Client: The target is Protein C10 from Bemisia tabaci: MGDSSTFDVETAKAALMDILEAFEKHEQAPKLEQAKKNCGNDMLKTMQYVFPILVQIQMDVIKKYGFSDDRKGIVQFTQEIKVLEQEDETIMNLHGQIRSYFMPPINITNEALL

The starting nanobody, numbered sequentially along its chain, is: QVQLQESGGGLVQAGGSLRLTCALSERISSIDWLGWFRQPPGKEREFVASLLVTVDITHYTDSVKGRFTISRDNAENTLYLQMNSLKTEDTAVYYCAALRFNLRNLDEVYEYWGQGTQVTVSS

Structure prediction before any mutation:
């Protein structure tokens, strides 16, 4: 059992916490911070300069948890988290914190989700 | 090279609905970001809605939030924009766009645009 899958609730929590830490401490984090400052509220610039860094950092973390080092891996990770977050409030909260890194500073109606 | 083709535009009365379709020449699984922009008459092109595919995150500009829904069909390689409760201010040419990130070289982001479809909302 247990067994239900190799990526269980406790492992998912560890992965999500590692991603959140990596957004601040990864070797690309200074570049991420500079990109956020340069892009401000501009969604086109943000998707060109900020989102790729966030996705890359996520990929680097999740490969330690057995996901492939490509788009397929991060898509699969995301789908598994979406399933688990329906069952676990901590996963939902952690995933929500990750999602908040993808929100531009302006149009802050989405800040209420933090 | 990703080719994008919009359809579904037209003339509609205020309060009505339209569904825009964007057909992609490649699988959505090879795309990192999909979105809709619009260009109102005499104005600059502006962001409407997006889907960051790899992490499944959606964004909407404030003026369409609650009225527009972005979605996709991976099997049909198609992106949608469901537009409800349309207002005359929504009149614009709507463009589908895609981004592919080079996750091995973050200096390279490739963007692709459709040719646009006209949406006209009359009162």

Consultant: The structures and effects I describe are computed predictions, not measurements, and real binding may differ.

Client: Would L to F at position 99, in CDR3, bind better or worse than the starting design, our reference?

Consultant: Neither; the prediction is about the same. L99 rests against the target's M47, and the larger ring also reaches L44 and Q48. However, the binder's F101 loses touch with target F51, which may offset the gain.

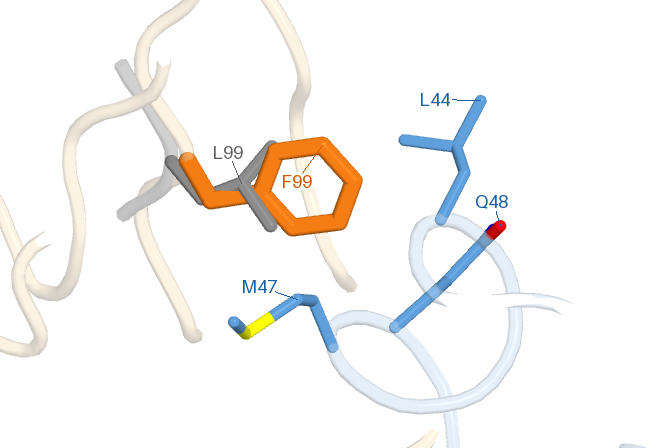
L to F at position 99 beside target L44, M47 and Q48, with the old side chain gray, the new one orange and target residues blue. In every panel, a dashed line is a polar contact in that particular model; the description keeps to bonds found in a majority of the models.

Client: How would you classify the effect on binding of S to D at position 30, in CDR1, with L to Y at position 106, in CDR3?

Consultant: Unchanged, in the model. Like serine, D30 only grazes the target's R71. L106 lies against target P52, I53 and Q56, and tyrosine trades P52 for Q28, apparently an even exchange.

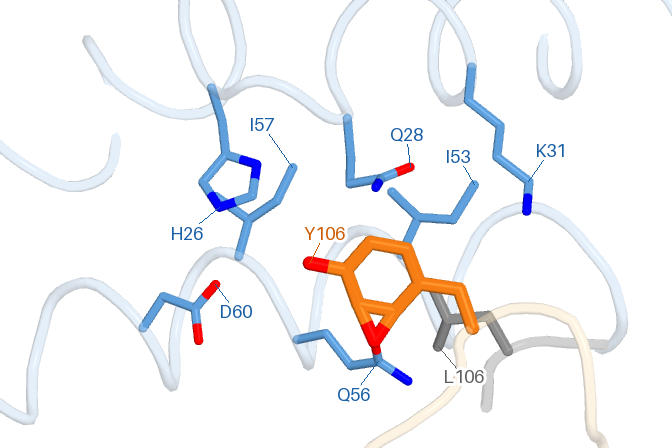
L to Y at position 106, near target Q28, I53 and Q56.

Client: Does D to T at position 56, in CDR2, bring about stronger binding?

Consultant: No, predicted binding weakens. D56 forms a salt bridge with the target's K82 and a backbone hydrogen bond with target R99. Threonine loses both and merely brushes those residues and T78. This positively charged patch seems to want an acidic partner.

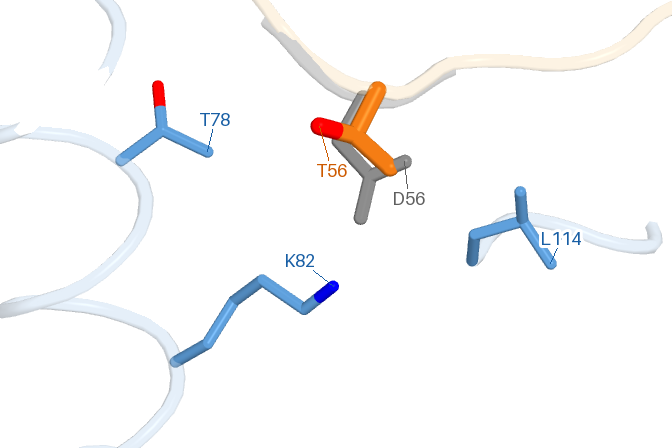
D to T at position 56, near target T78 and K82.

Client: Take F to I at position 101, L to F at position 103 and D to G at position 107, all in CDR3. True or false: this variant binds less tightly.

Consultant: False; it is predicted to bind more tightly, and becomes the reference. I101 keeps the contacts with target F51 and P52, though not the backbone hydrogen bond to R71. F103 retains leucine's hold on target V55, M59 and Q56 and adds P52. G107 gives up a salt bridge to target K31, while the binder's R104 gains one with D69 and its R100 no longer sits close to the like charge of target R71. Fuller coverage of the nonpolar surface may help, but I cannot credit any one change.

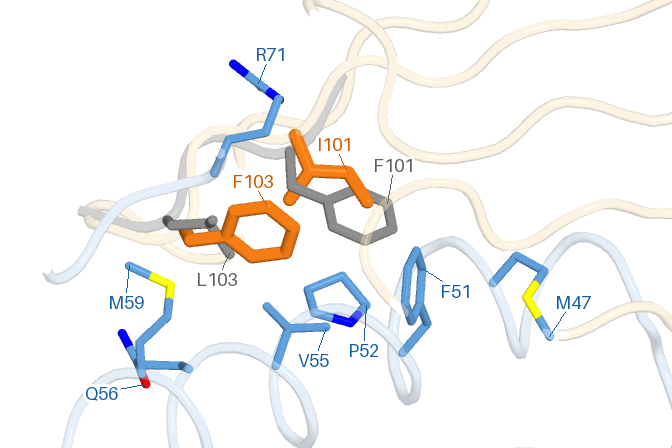
L to F at position 103 and F to I at position 101, with target F51, P52, V55 and M59.

Client: Do S to E at position 30, L to Y at position 52 in CDR2, and L to S at position 106 together weaken the interaction?

Consultant: Yes, they are expected to weaken it. E30 gains a salt bridge to target R71. Y52 keeps leucine's contacts with target M47, F51 and F102 and adds a hydrogen bond to the F102 backbone. S106 leaves target P52 and I53 and scarcely reaches Q56. New polar bonds evidently do not guarantee a gain, though the cause of the loss is unclear.

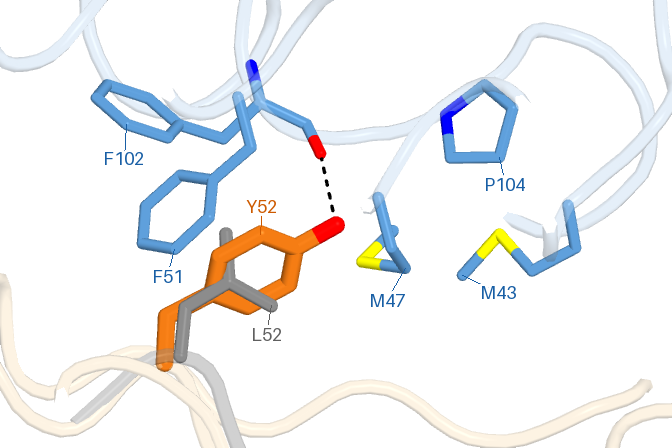
L to Y at position 52, among target M47, F51 and F102.

Client: What is the net effect of E to H at position 111, in CDR3?

Consultant: A net loss in predicted binding. Both side chains hydrogen-bond to target Q48, and histidine also leans against it, so the local contacts do not explain this. The salt bridge from binder R104 to target D69 disappears, which may contribute.

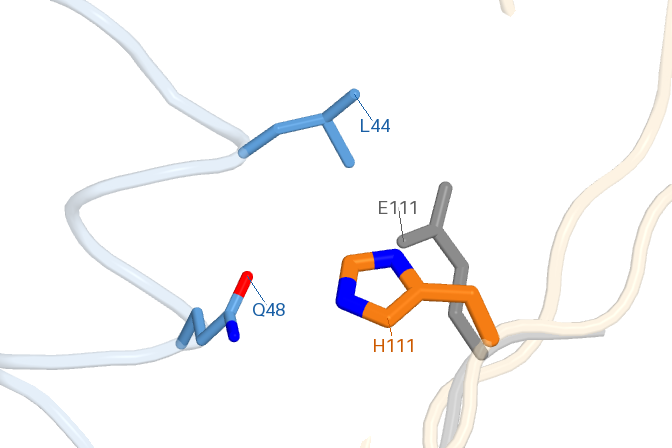
E to H at position 111, beside target L44 and Q48.

Client: Would L to S at position 106, on its own, bind better or worse than the reference?

Consultant: Neither; the model rates them alike. Serine again abandons target P52 and I53 and only skims Q56, so leucine's packing here looks dispensable. That suggests the earlier loss with S106 involved E30, Y52 or the combination.

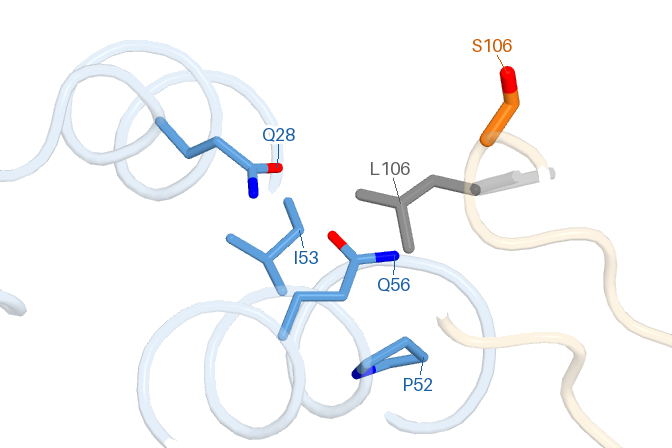
L to S at position 106, near target P52, I53 and Q56.

Client: Is binding increased, decreased or unchanged by T to E at position 54 with V to I at position 55, both in CDR2?

Consultant: Decreased, and by a large predicted margin. T54 touches target I74; glutamate adds V75 and a salt bridge to R71. Binder I55 meets target F102 just as valine does, while binder L52 loses target M47. Placing a charge against nonpolar I74 and V75 may cost more than the bridge repays, but the changes are not separated.

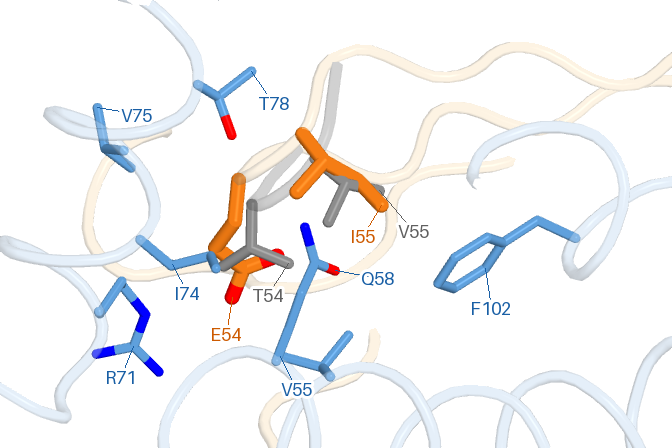
T to E at position 54 and V to I at position 55, with target R71, I74, V75 and F102.

Client: Does L to P at position 106 strengthen binding?

Consultant: No; computed binding matches the reference. Proline keeps target P52 but drops I53 and Q56. Elsewhere, binder S29 gains a backbone hydrogen bond to target R71, and binder W33 and T54 reach P52 and V75 respectively. Position 106 again looks tolerant.

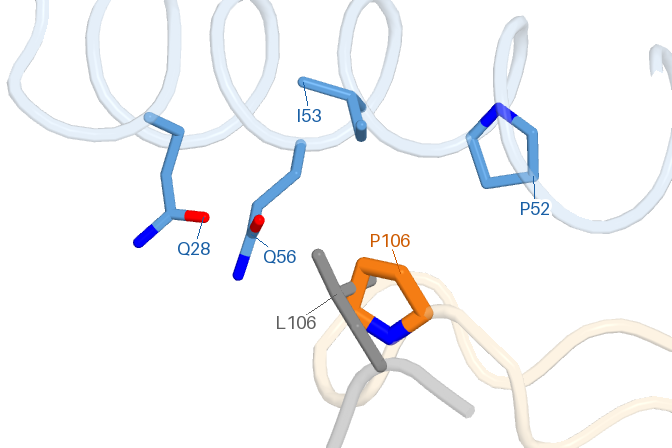
L to P at position 106, near target P52, I53 and Q56.

Client: True or false: W to R at position 33, in CDR1, with I to V at position 57, in CDR2, binds less tightly.

Consultant: True, far less tightly by prediction. Arginine still touches target M47, but puts a charge where tryptophan offers a broad, largely nonpolar ring. The shorter V57 keeps target R99 and loses F102. Either change could undermine the hydrophobic packing.

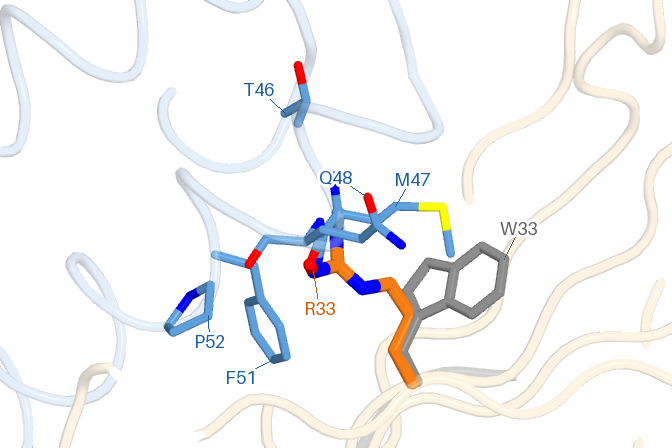
W to R at position 33, near target M47, F51 and P52.

Client: Does W to L at position 33 with T to F at position 54 weaken the interaction?

Consultant: Yes, the modelled interaction weakens. L33 still meets target M47, and F54 adds target V55 to I74. But binder F103, while reaching target R71, loses P52 and its backbone hydrogen bond to Q56, and binder R100 again approaches R71. A smaller residue at 33 and a bulkier one at 54 may shift how the loops sit.

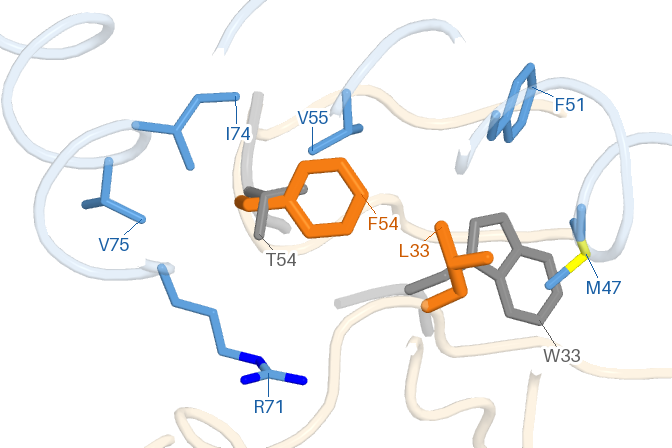
T to F at position 54 and W to L at position 33, with target M47, V55 and I74.

Client: What is the net effect of S to Y at position 30, L to A at position 52 and I to E at position 57?

Consultant: The model gives a net loss. Y30 finds no lasting contact. A52 keeps target F51 but no longer reaches M47 or F102. E57 forms a salt bridge with target R99, yet also lets go of F102. I suspect the bridge cannot replace the nonpolar packing around that ring.

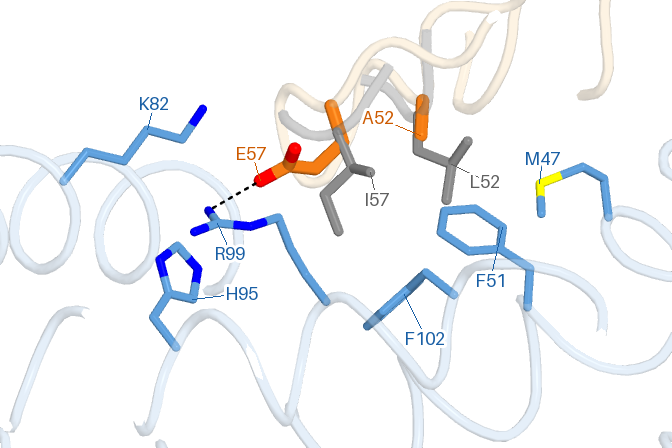
I to E at position 57 and L to A at position 52, with target F51, R99 and F102.

Client: Would F to M at position 103 bind better or worse?

Consultant: Worse than the reference, as predicted. Methionine holds target V55 and M59 but loses P52 and the backbone hydrogen bond to Q56, and binder L106 slips off I53. The rigid ring probably fills this helical surface better than a flexible chain does.

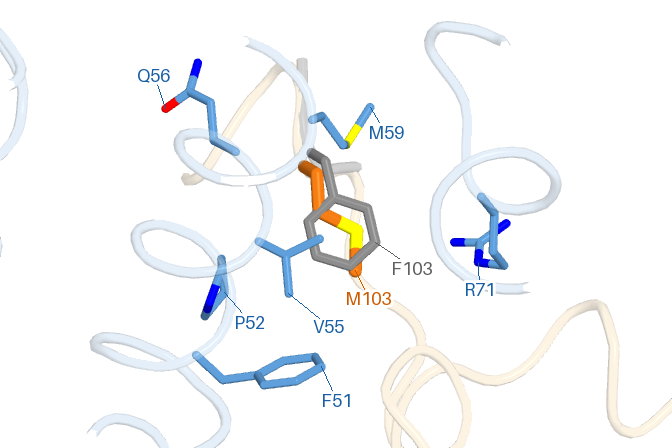
F to M at position 103, near target P52, V55, Q56 and M59.

Client: How would you classify L to I at position 99 with V to S at position 109, both in CDR3?

Consultant: Predicted binding is increased, so this variant is the new reference. I99 touches target M47 and Q48, as leucine does in the previous reference. V109 simply rests on Q48, whereas serine hydrogen-bonds to it. Binder W33 also gains target P52, while binder L52 loses M47. A hydroxyl plausibly suits the glutamine's amide, although either change could be responsible.

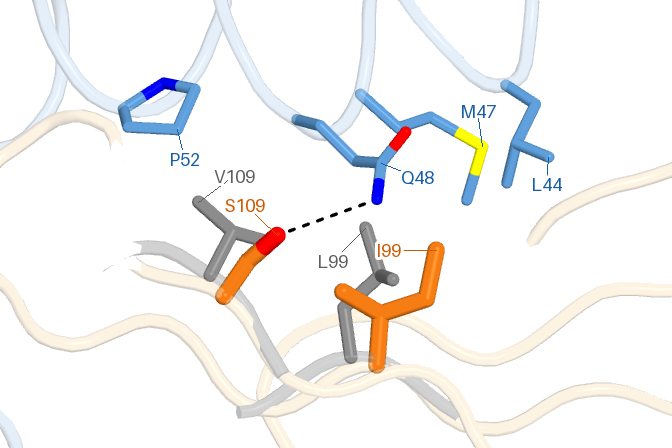
L to I at position 99 and V to S at position 109, beside target M47 and Q48.

Client: Does R to F at position 100, in CDR3, bring about stronger binding?

Consultant: No; it is expected to match the reference. R100 hardly reaches target R71, and phenylalanine finds no stable partner. Binder D56 gains a salt bridge to target R99, but binder I99 loses M47 and Q48, and I101 loses a backbone hydrogen bond to R71 that has reappeared in the reference. Position 100 itself seems to contribute little.

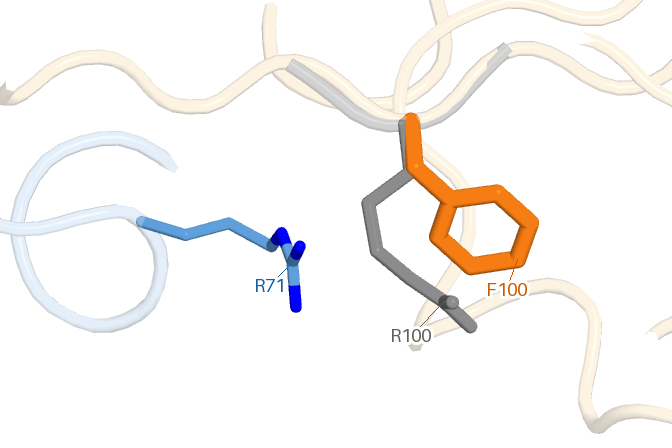
R to F at position 100, near target R71.

Client: True or false: T to L at position 54 binds less tightly than the reference.

Consultant: False; the model has it binding more tightly, and it becomes the reference. Threonine touches target I74, whereas leucine lies against R71. Binder F103 also gains R71, and binder H59 gains target F102. A medium-sized nonpolar side chain may suit the arginine's hydrocarbon stem without the charge of glutamate or the ring of phenylalanine.

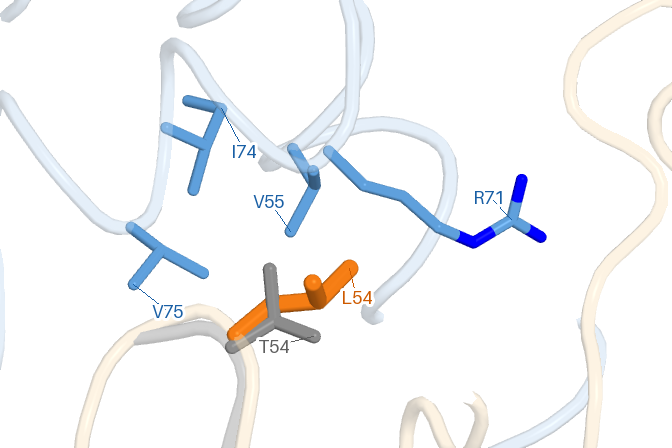
T to L at position 54, near target R71, I74 and V75.

Client: Does I to Y at position 101 with L to W at position 106 weaken the interaction?

Consultant: Yes, it is predicted to. Y101 keeps target P52 but swaps the backbone hydrogen bond to R71 for a bond to the M47 backbone. W106 trades target I53 for V55 and M59. Meanwhile, binder W33 loses its own bond to that M47 backbone, along with F51 and P52. The larger rings may be displacing W33, despite new CDR2 contacts with target I74 and T78.

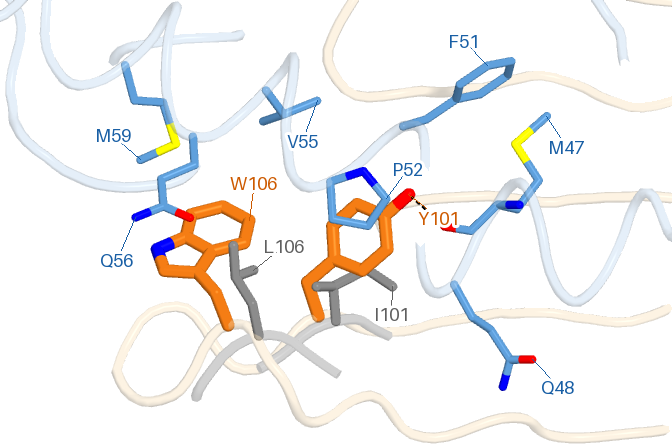
L to W at position 106 and I to Y at position 101, with target M47, P52, V55 and M59.

Client: Which design is best overall?

Consultant: The variant that introduces L54, which also carries I99, I101, F103, G107 and S109. Its predicted binding is far better than the start's, with a confidently modelled interface: QVQLQESGGGLVQAGGSLRLTCALSERISSIDWLGWFRQPPGKEREFVASLLVLVDITHYTDSVKGRFTISRDNAENTLYLQMNSLKTEDTAVYYCAAIRINFRNLGESYEYWGQGTQVTVSS

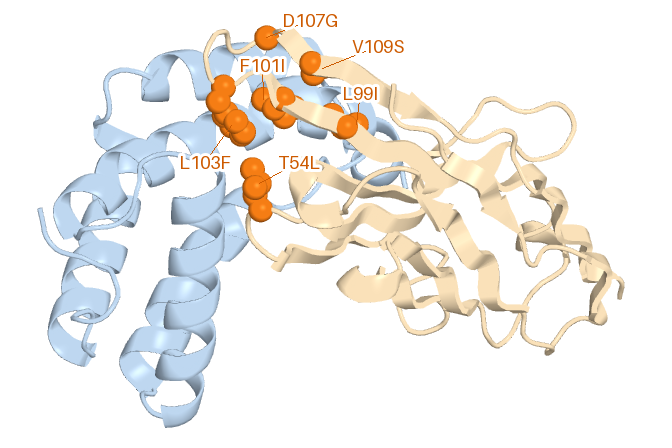
The final complex, with the target pale blue, the binder pale orange and side chains that differ from the start as orange spheres.

Client: What does this target want from a binder?

Consultant: The predictions favor nonpolar coverage of the target's M47, F51, P52, V55, M59 and F102. On the binder, that means an aromatic ring at 103 and, on evidence from combined changes, tryptophan at 33 and aliphatic side chains at 52, 57, 99 and 101. Leucine is favored at 54, against target R71.

Around that surface, they favor an acidic residue at 56 for target K82 and glutamate at 111 for Q48, probably helped by serine at 109. Binder D32 pairs with target R71, though it is never varied. Positions 100 and 106 look permissive.

The predictions argue against replacing D56, F103 or E111 as these variants do, and more tentatively against shrinking 33, 52 or 57, putting charge at 33, 54 or 57, or adding large rings at 101 and 106 together. An extra salt bridge at the expense of nonpolar packing is not expected to pay.